How does a protein grip a surface where positive charge, negative charge and exposed hydrophobic side chains lie close together? Every polar group it covers gives up water and needs a partner in return, while the nonpolar groups need a matching shape. That is the problem posed by this site on a betaproteobacterial sulfur relay protein of the TusE/DsrC/DsvC family.

The target sequence is: MSYTINGVEKEVDDYGYLLEPDFSEEAVQVIADACGITLTEQHRKVVDYLRTKFKEDGHTPNMRNLIKGLQEEGDLPEADSALLFDLFPDGGAAKQGCKVAGLPQPKGKGGY

We start from a helical minibinder of 87 residues: SLRRELEELAAEVAAFEGVDVAALDPYVREMERLLPDERLMDEIADLLYDRMLEARRRGPSPGLERIARESMGEAVRIAERGAAARQ

Predicted starting complex, target first:
């Protein structure tokens, strides 16, 4: 399975995560479309935060720490579990958000 | 503090499932009693968020209060395993 991003075929794992990170804007749009997500400003703030954490730490936060980080650092002070599940309904922001952000599968349970 | 974090998680479960947070208080107290530190907080939170996601897919239903109590019960069992492992 693969996505075409910037004219290049990118491989995905069995759960739809890119095997290698792709930080392009087109990756976000292509994968969001595949997930049936219409991107809003709130989606993009979550995606940007996840990309930043991946670049800094080599991994991304779980849901508990994602909510805290978005409120404190990620310019989404209204972040809570209900919002993040509304934004990323197929696995939640900590999992589906990483998929849409063009990141590899996060540590722990696989994506949906 | 550990108590405060557990209370925050329980409040999220209560709000998400549409139940009175007071109904979840016994589970919070039991987890606080069992947990020696914050090491298991990520596992407990991951469990509770997974159960909230599952409940969201199901939609509003008469069974949501039972699901919330069952989810908190699973969290207590994680705490029990943590306490037992510490001897």

Helices 1 and 3 of the binder face the target's basic R64 and K68, polar N62 and S81, aromatic F85 and acidic D86. Each trial makes one or two replacements in the best binder so far, which we call the parent. All structures and outcomes here are predictions from a structural model, plausible but untested by experiment.

On binder helix 3, D42 hydrogen-bonds to target N62 and forms a salt bridge with target R64. Would D42N count as an affinity-maturing change?

Yes, predicted affinity rises sharply, and this variant becomes the parent. N42 hydrogen-bonds to target N62, R64 and N65. Nearby, binder E38 takes up a salt bridge with target R64, and binder D46 gains a hydrogen bond to target N62. An amide can both donate and accept hydrogen bonds, which probably suits this asparagine-rich patch better than a carboxylate that only accepts.

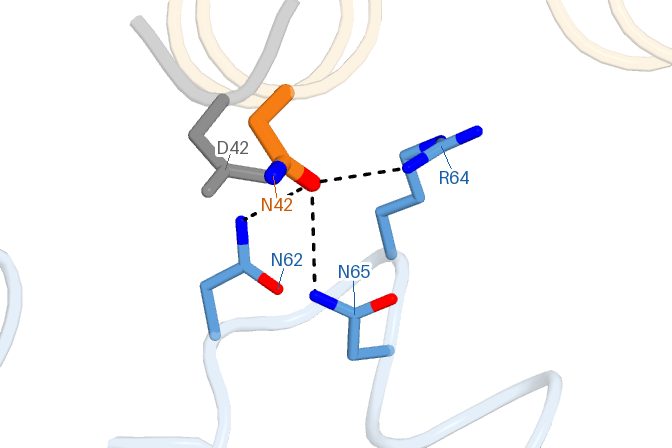
D42N is shown beside target N62, R64 and N65, with the old side chain gray, the new one orange and the target's residues blue. Each close-up shows one of several predicted models, with close polar atoms joined by dashes; the text follows the consensus of the predictions, so the two can differ.

F16 on binder helix 1 rests against target F85, while Y49 on helix 3 lies across target M63, R64, S81 and F85. How does predicted affinity change with F16D+Y49R?

It falls steeply, and the binder no longer has a reliable placement on the target. Exchanging two aromatic rings for charged groups probably sacrifices nonpolar packing and adds a cost for shedding water. We cannot divide the blame between the two replacements.

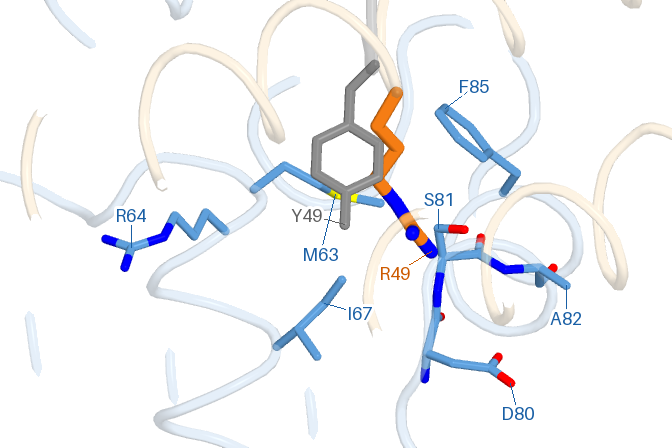
Y49R is laid onto the earlier design's pose, among target M63, R64, I67, S81 and F85.

Farther along helix 3, the binder's R56 leans on target F85 and pairs with target D86. Would R56D help or hurt the interaction?

It is predicted to hurt. D56 keeps no stable contact with the target, and the binder shifts position. Arginine offers a long stem for packing and a positive tip for pairing. Aspartate likely fails on both counts, being short and of the same charge as target D86.

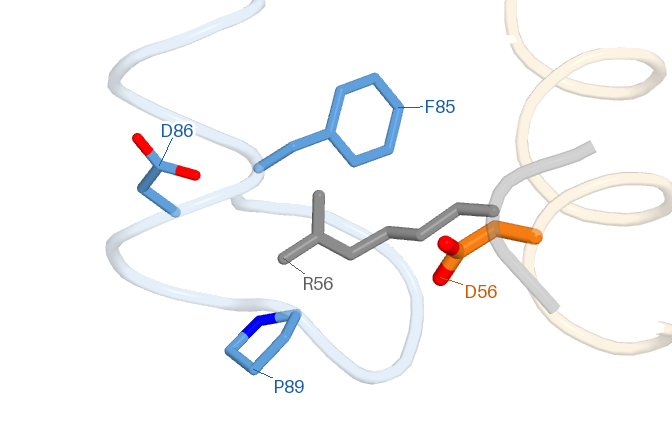
R56D is shown with target F85, D86 and P89.

The small A45 on binder helix 3 sits against target R64. Does A45E raise, lower or preserve binding?

It lowers predicted binding greatly, leaving no trustworthy arrangement of the complex. An acid beside an arginine sounds attractive, but a salt bridge needs room and the proper geometry. A reasonable inference is that this spot fits a methyl group and cannot accommodate glutamate.

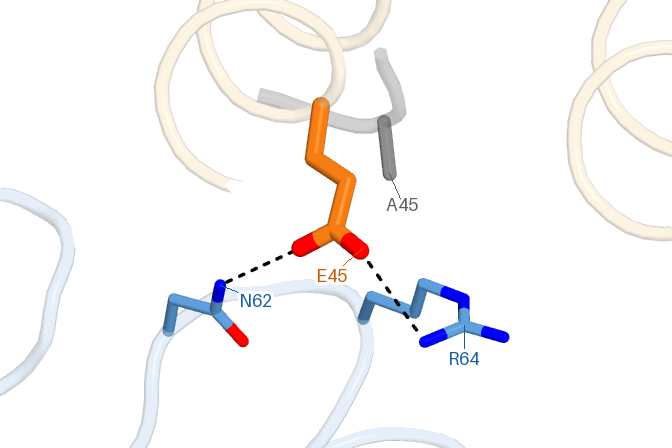
A45E is shown with target N62 and R64.

E5 on binder helix 1 forms salt bridges with target R64 and K68, and M41 on helix 3 only grazes that arginine. If we introduce E5K+M41L, should we expect the binder to improve?

No, expect a large decline, with no dependable picture of how the proteins meet. Placing lysine opposite two positive side chains is the obvious suspect, although this trial cannot separate it from the leucine.

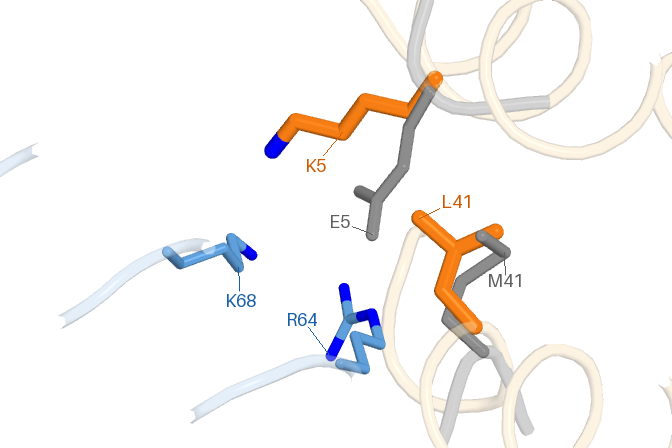
E5K+M41L is laid onto the earlier design's pose, beside target R64 and K68.

The binder's own L64 lies on helix 4 and makes no lasting contact with the target. Is the L64A variant likely to gain or lose affinity?

It is predicted to gain a great deal, so the parent now carries D42N+L64A. A64 has no regular target partner either, but binder F16 adds packing against target S81 and A82. A smaller side chain may let the binder's helices settle differently, though the contacts do not establish why the gain is so large.

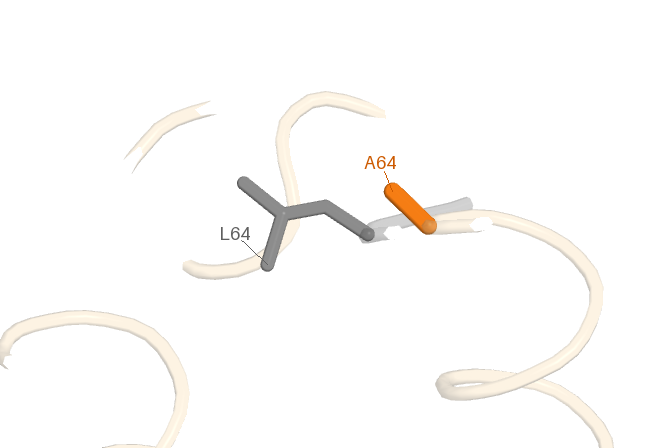
L64A is shown on the binder, with no target residue near enough to draw.

Back on helix 1, binder E12 hydrogen-bonds to target S81, and binder F16 now covers target S81, A82 and F85. Would E12I+F16H mature affinity?

No, it erodes predicted affinity severely. I12 touches target S81 without the hydrogen bond, and H16 finds no consistent partner. The binder's M41, M52 and L53 pick up packing, but its Y49 loses target R64 and its R56 loses the salt bridge to target D86. Making a polar position greasy and a greasy one more polar may mismatch both, though neither replacement is isolated here.

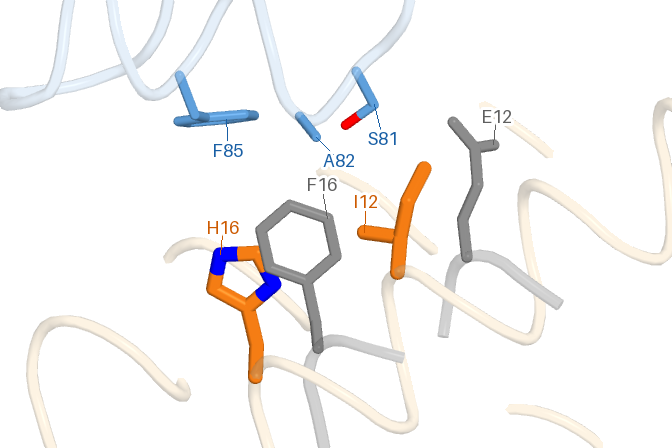
E12I+F16H is shown with target S81, A82 and F85.

In this parent, binder E5 still pairs with target R64 and K68. What happens to predicted affinity with E5K alone?

It drops sharply, and no convincing bound arrangement emerges. The charge reversal is therefore enough to do the damage without M41L, most likely because attraction becomes repulsion. What M41L does by itself remains unknown.

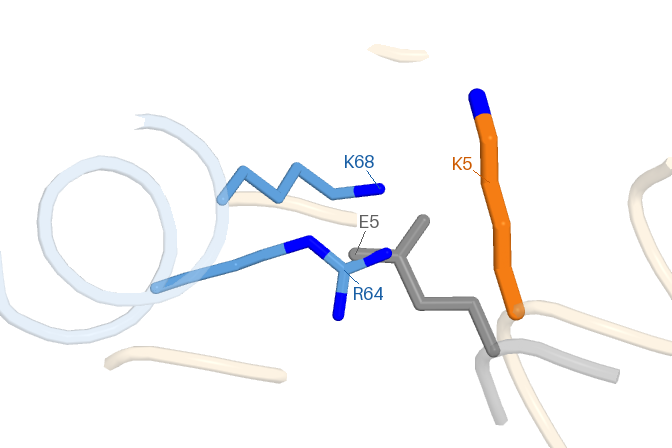
E5K is shown with target R64 and K68.

Consider again binder E12 and its hydrogen bond to target S81. Would E12R help the interaction or hurt it?

The prediction is that it hurts badly. R12 still hydrogen-bonds to target S81 and also touches target A82, but binder F16 loses both residues and binder E5 loses target K68. Binder E8 gains hydrogen bonds to target S81 while coming close to the like-charged target D80. The local bond survives, apparently at the price of disturbing the contacts along helix 1.

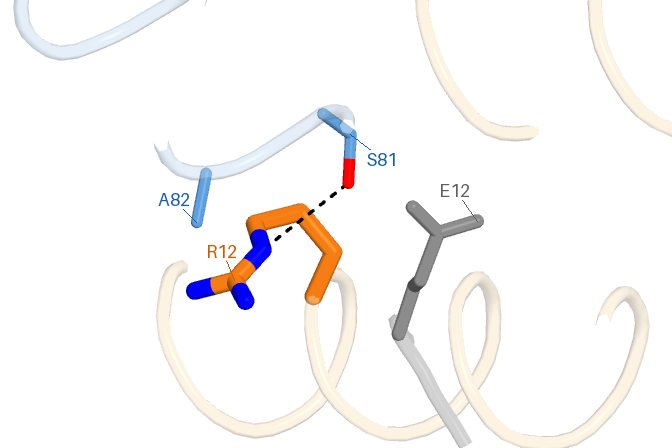
E12R is shown with target S81 and A82.

Alanine at the same binder position removes the carboxylate that bonds to target S81. Is binding raised, lowered or preserved by E12A?

Modelled binding is lowered, though less drastically than with arginine. A12 merely brushes target S81. The binder's E5 and R56 add contacts, but its F16 slips off target S81 and A82, and its Y49 off target R64. Glutamate's hydrogen bond may help hold those aromatic rings in place.

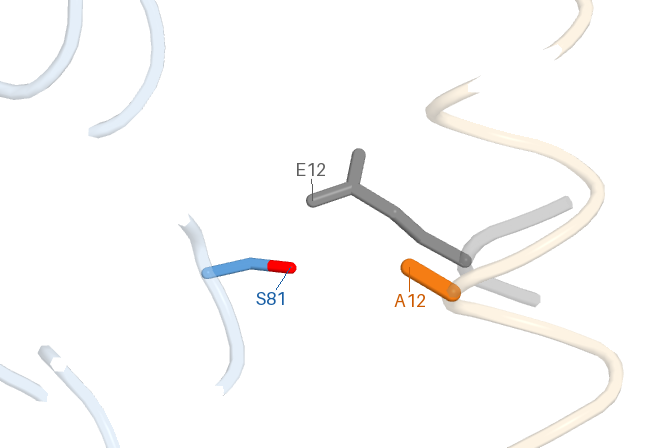
E12A is shown with target S81.

Neither V13 on binder helix 1 nor L40 on helix 3 holds a contact with the target. Should we expect improvement from V13L+L40T?

Yes, improvement is expected, and both replacements pass into the parent. The new side chains do not engage the target either, so the contacts leave the gain unexplained. Altered packing within the binder is possible, and neither replacement can claim the credit alone.

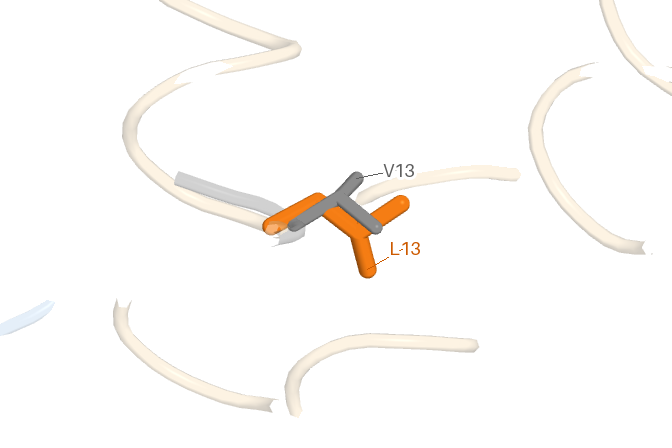
V13L is shown on the binder, with no target residue close enough to appear.

E38 on binder helix 3 forms a salt bridge with target R64. Is E38Q more likely to gain affinity or lose it?

It is predicted to lose affinity. Q38 keeps a hydrogen bond to the arginine but gives up the charge pairing, and binder E12 loses its bond to the backbone of target S81. Compare this with D42N, another change from acid to amide. There the amide has neutral polar partners as well, whereas here its only partner is positive, so the charge probably matters more.

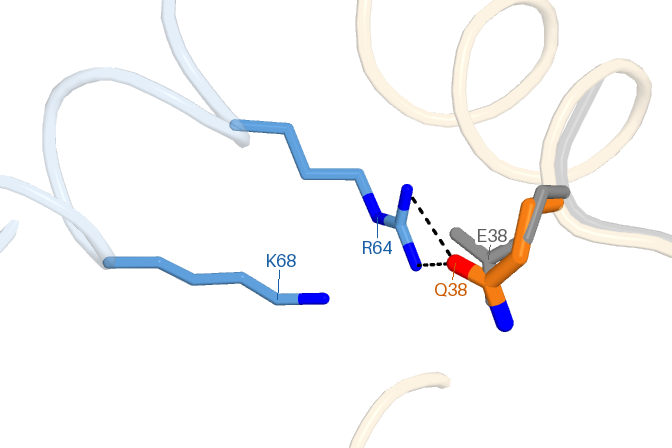
E38Q is shown with target R64 and K68.

L53 on binder helix 3 nestles against target F85 and G91. Would its isomer, in L53I, be an affinity-maturing change?

No, computed affinity erodes. I53 retains both contacts and reaches target Y112, and new salt bridges join binder E38 to target K68 and binder D50 to target K95. Yet on helix 1, E12 loses the backbone of target S81, and F16 loses target S81 and A82. Branching closer to the backbone may alter how the binder sits, favoring helix 3 at the expense of helix 1.

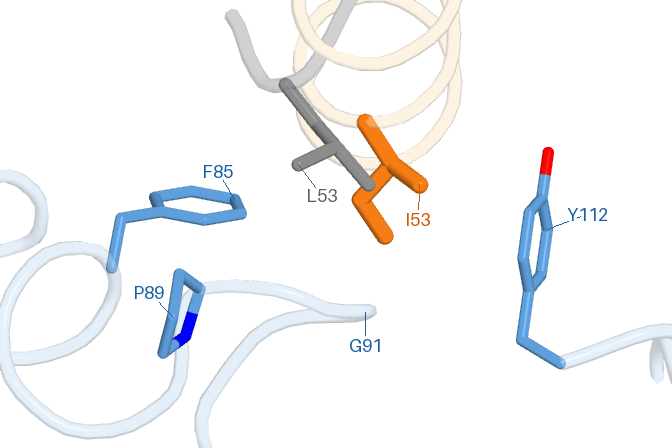
L53I is shown with target F85, P89, G91 and Y112.

Also on helix 3, binder D46 hydrogen-bonds to target N62, while binder R56 engages target F85 and D86. How does predicted affinity respond to D46Y+R56K?

It falls a long way. K56 preserves both the packing and the salt bridge. Y46 leaves target N62 for target K109 and Y112, and binder N42 loses its bond to target N65. The disrupted polar network points toward the tyrosine, but we cannot clear the lysine without seeing it alone.

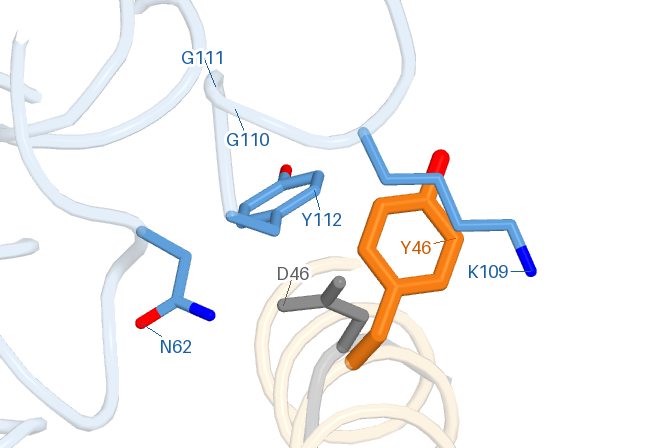
D46Y is shown with target N62, K109, G110, G111 and Y112.

Return to binder E5, with its salt bridges to target R64 and K68. Would E5F help or hurt?

It is expected to hurt greatly. The ring lies against target R64 but cannot supply either salt bridge. The binder also loses the E12 bond to the backbone of target S81, the F16 contact with that serine, and the N42 bond to target N65. As with lysine, the result suggests that this position needs a negative charge.

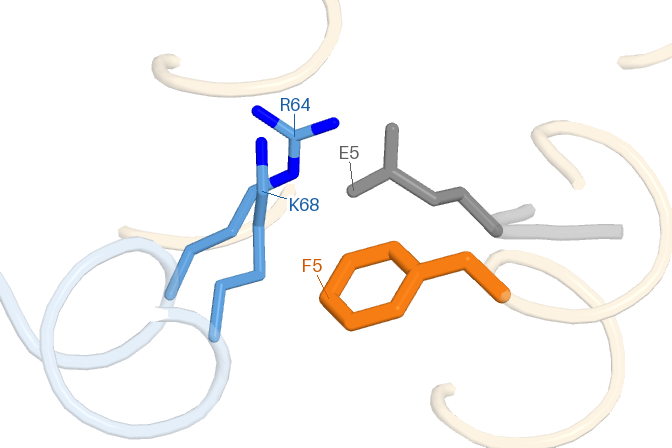
E5F is shown with target R64 and K68.

Now take both helix 1 glutamates, E5 facing target R64 and K68, and E12 bonding to the side chain and backbone of target S81. Does E5D+E12Y raise, lower or preserve binding?

Predicted binding is much lower. D5 keeps both salt bridges, while Y12 trades its hydrogen bonds for packing against target D80 and S81. Binder F16 loses target S81, although binder M52 gains target F85. A cost from the tyrosine would fit the other results at position 12, but aspartate's shorter reach may also contribute.

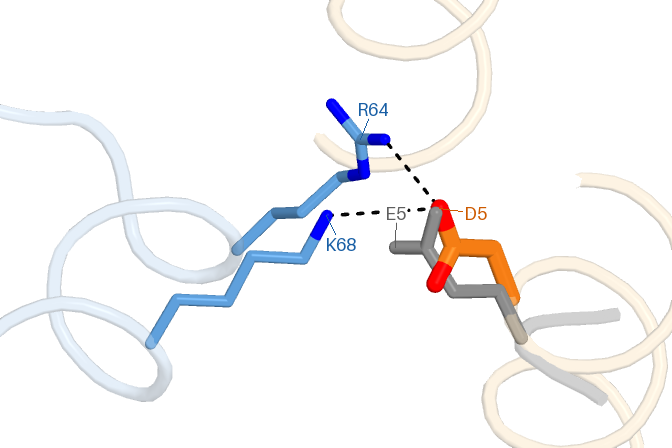
E5D is shown with target R64 and K68.

In the current parent, M41 on helix 3 lies against target R64. If we introduce M41W, should the binder improve?

No, expect a steep decline. W41 makes no sustained target contact, and binder E12 loses the backbone of target S81, although binder D46 adds packing against target N62. Flexible methionine can presumably mold itself to the arginine in a way that a broad, rigid indole cannot.

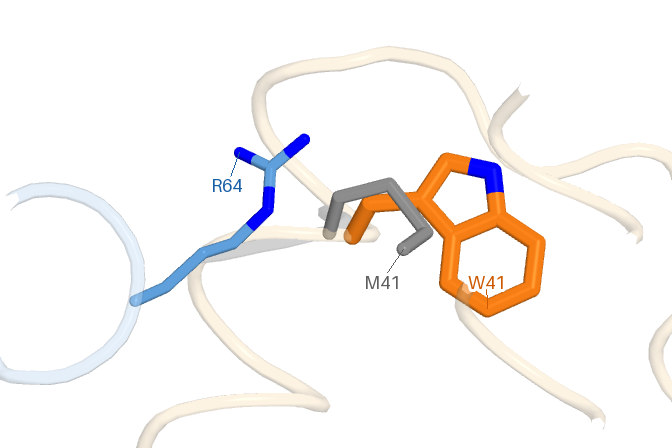
M41W is shown with target R64.

The best design in the series is therefore V13L+L40T+D42N+L64A, which has a confidently modelled interface and is predicted to bind far better than the starting design.

Its sequence is: SLRRELEELAAELAAFEGVDVAALDPYVREMERLLPDERTMNEIADLLYDRMLEARRRGPSPGAERIARESMGEAVRIAERGAAARQ

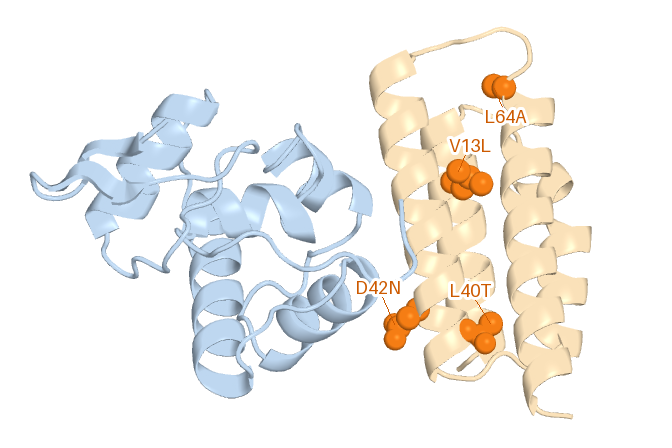
The whole final complex is shown with the target pale blue, the binder pale orange and the side chains that differ from the start as orange spheres.

What, then, does this target want from a binder? Around target R64 and K68, the predictions favor glutamates at binder positions 5 and 38, with small A45 and flexible M41 alongside the arginine. At target N62 and N65, they favor the hydrogen-bond network made by the binder's N42 amide and D46. Target S81 is best served by glutamate at binder position 12. The surface around target F85 calls for the binder's aromatic F16 and Y49 together with L53, while a long, positive side chain at binder position 56 reaches target D86. Away from the interface, the predictions favor the binder's A64 and the pairing of L13 with T40.

They argue against reversing the charge at binder position 5 or 56, neutralizing it at 5 or 38, crowding 41 or 45, and exchanging the aromatic pair for charged residues. They also disfavor new contacts that come at the cost of helix 1's hold on target S81 and A82.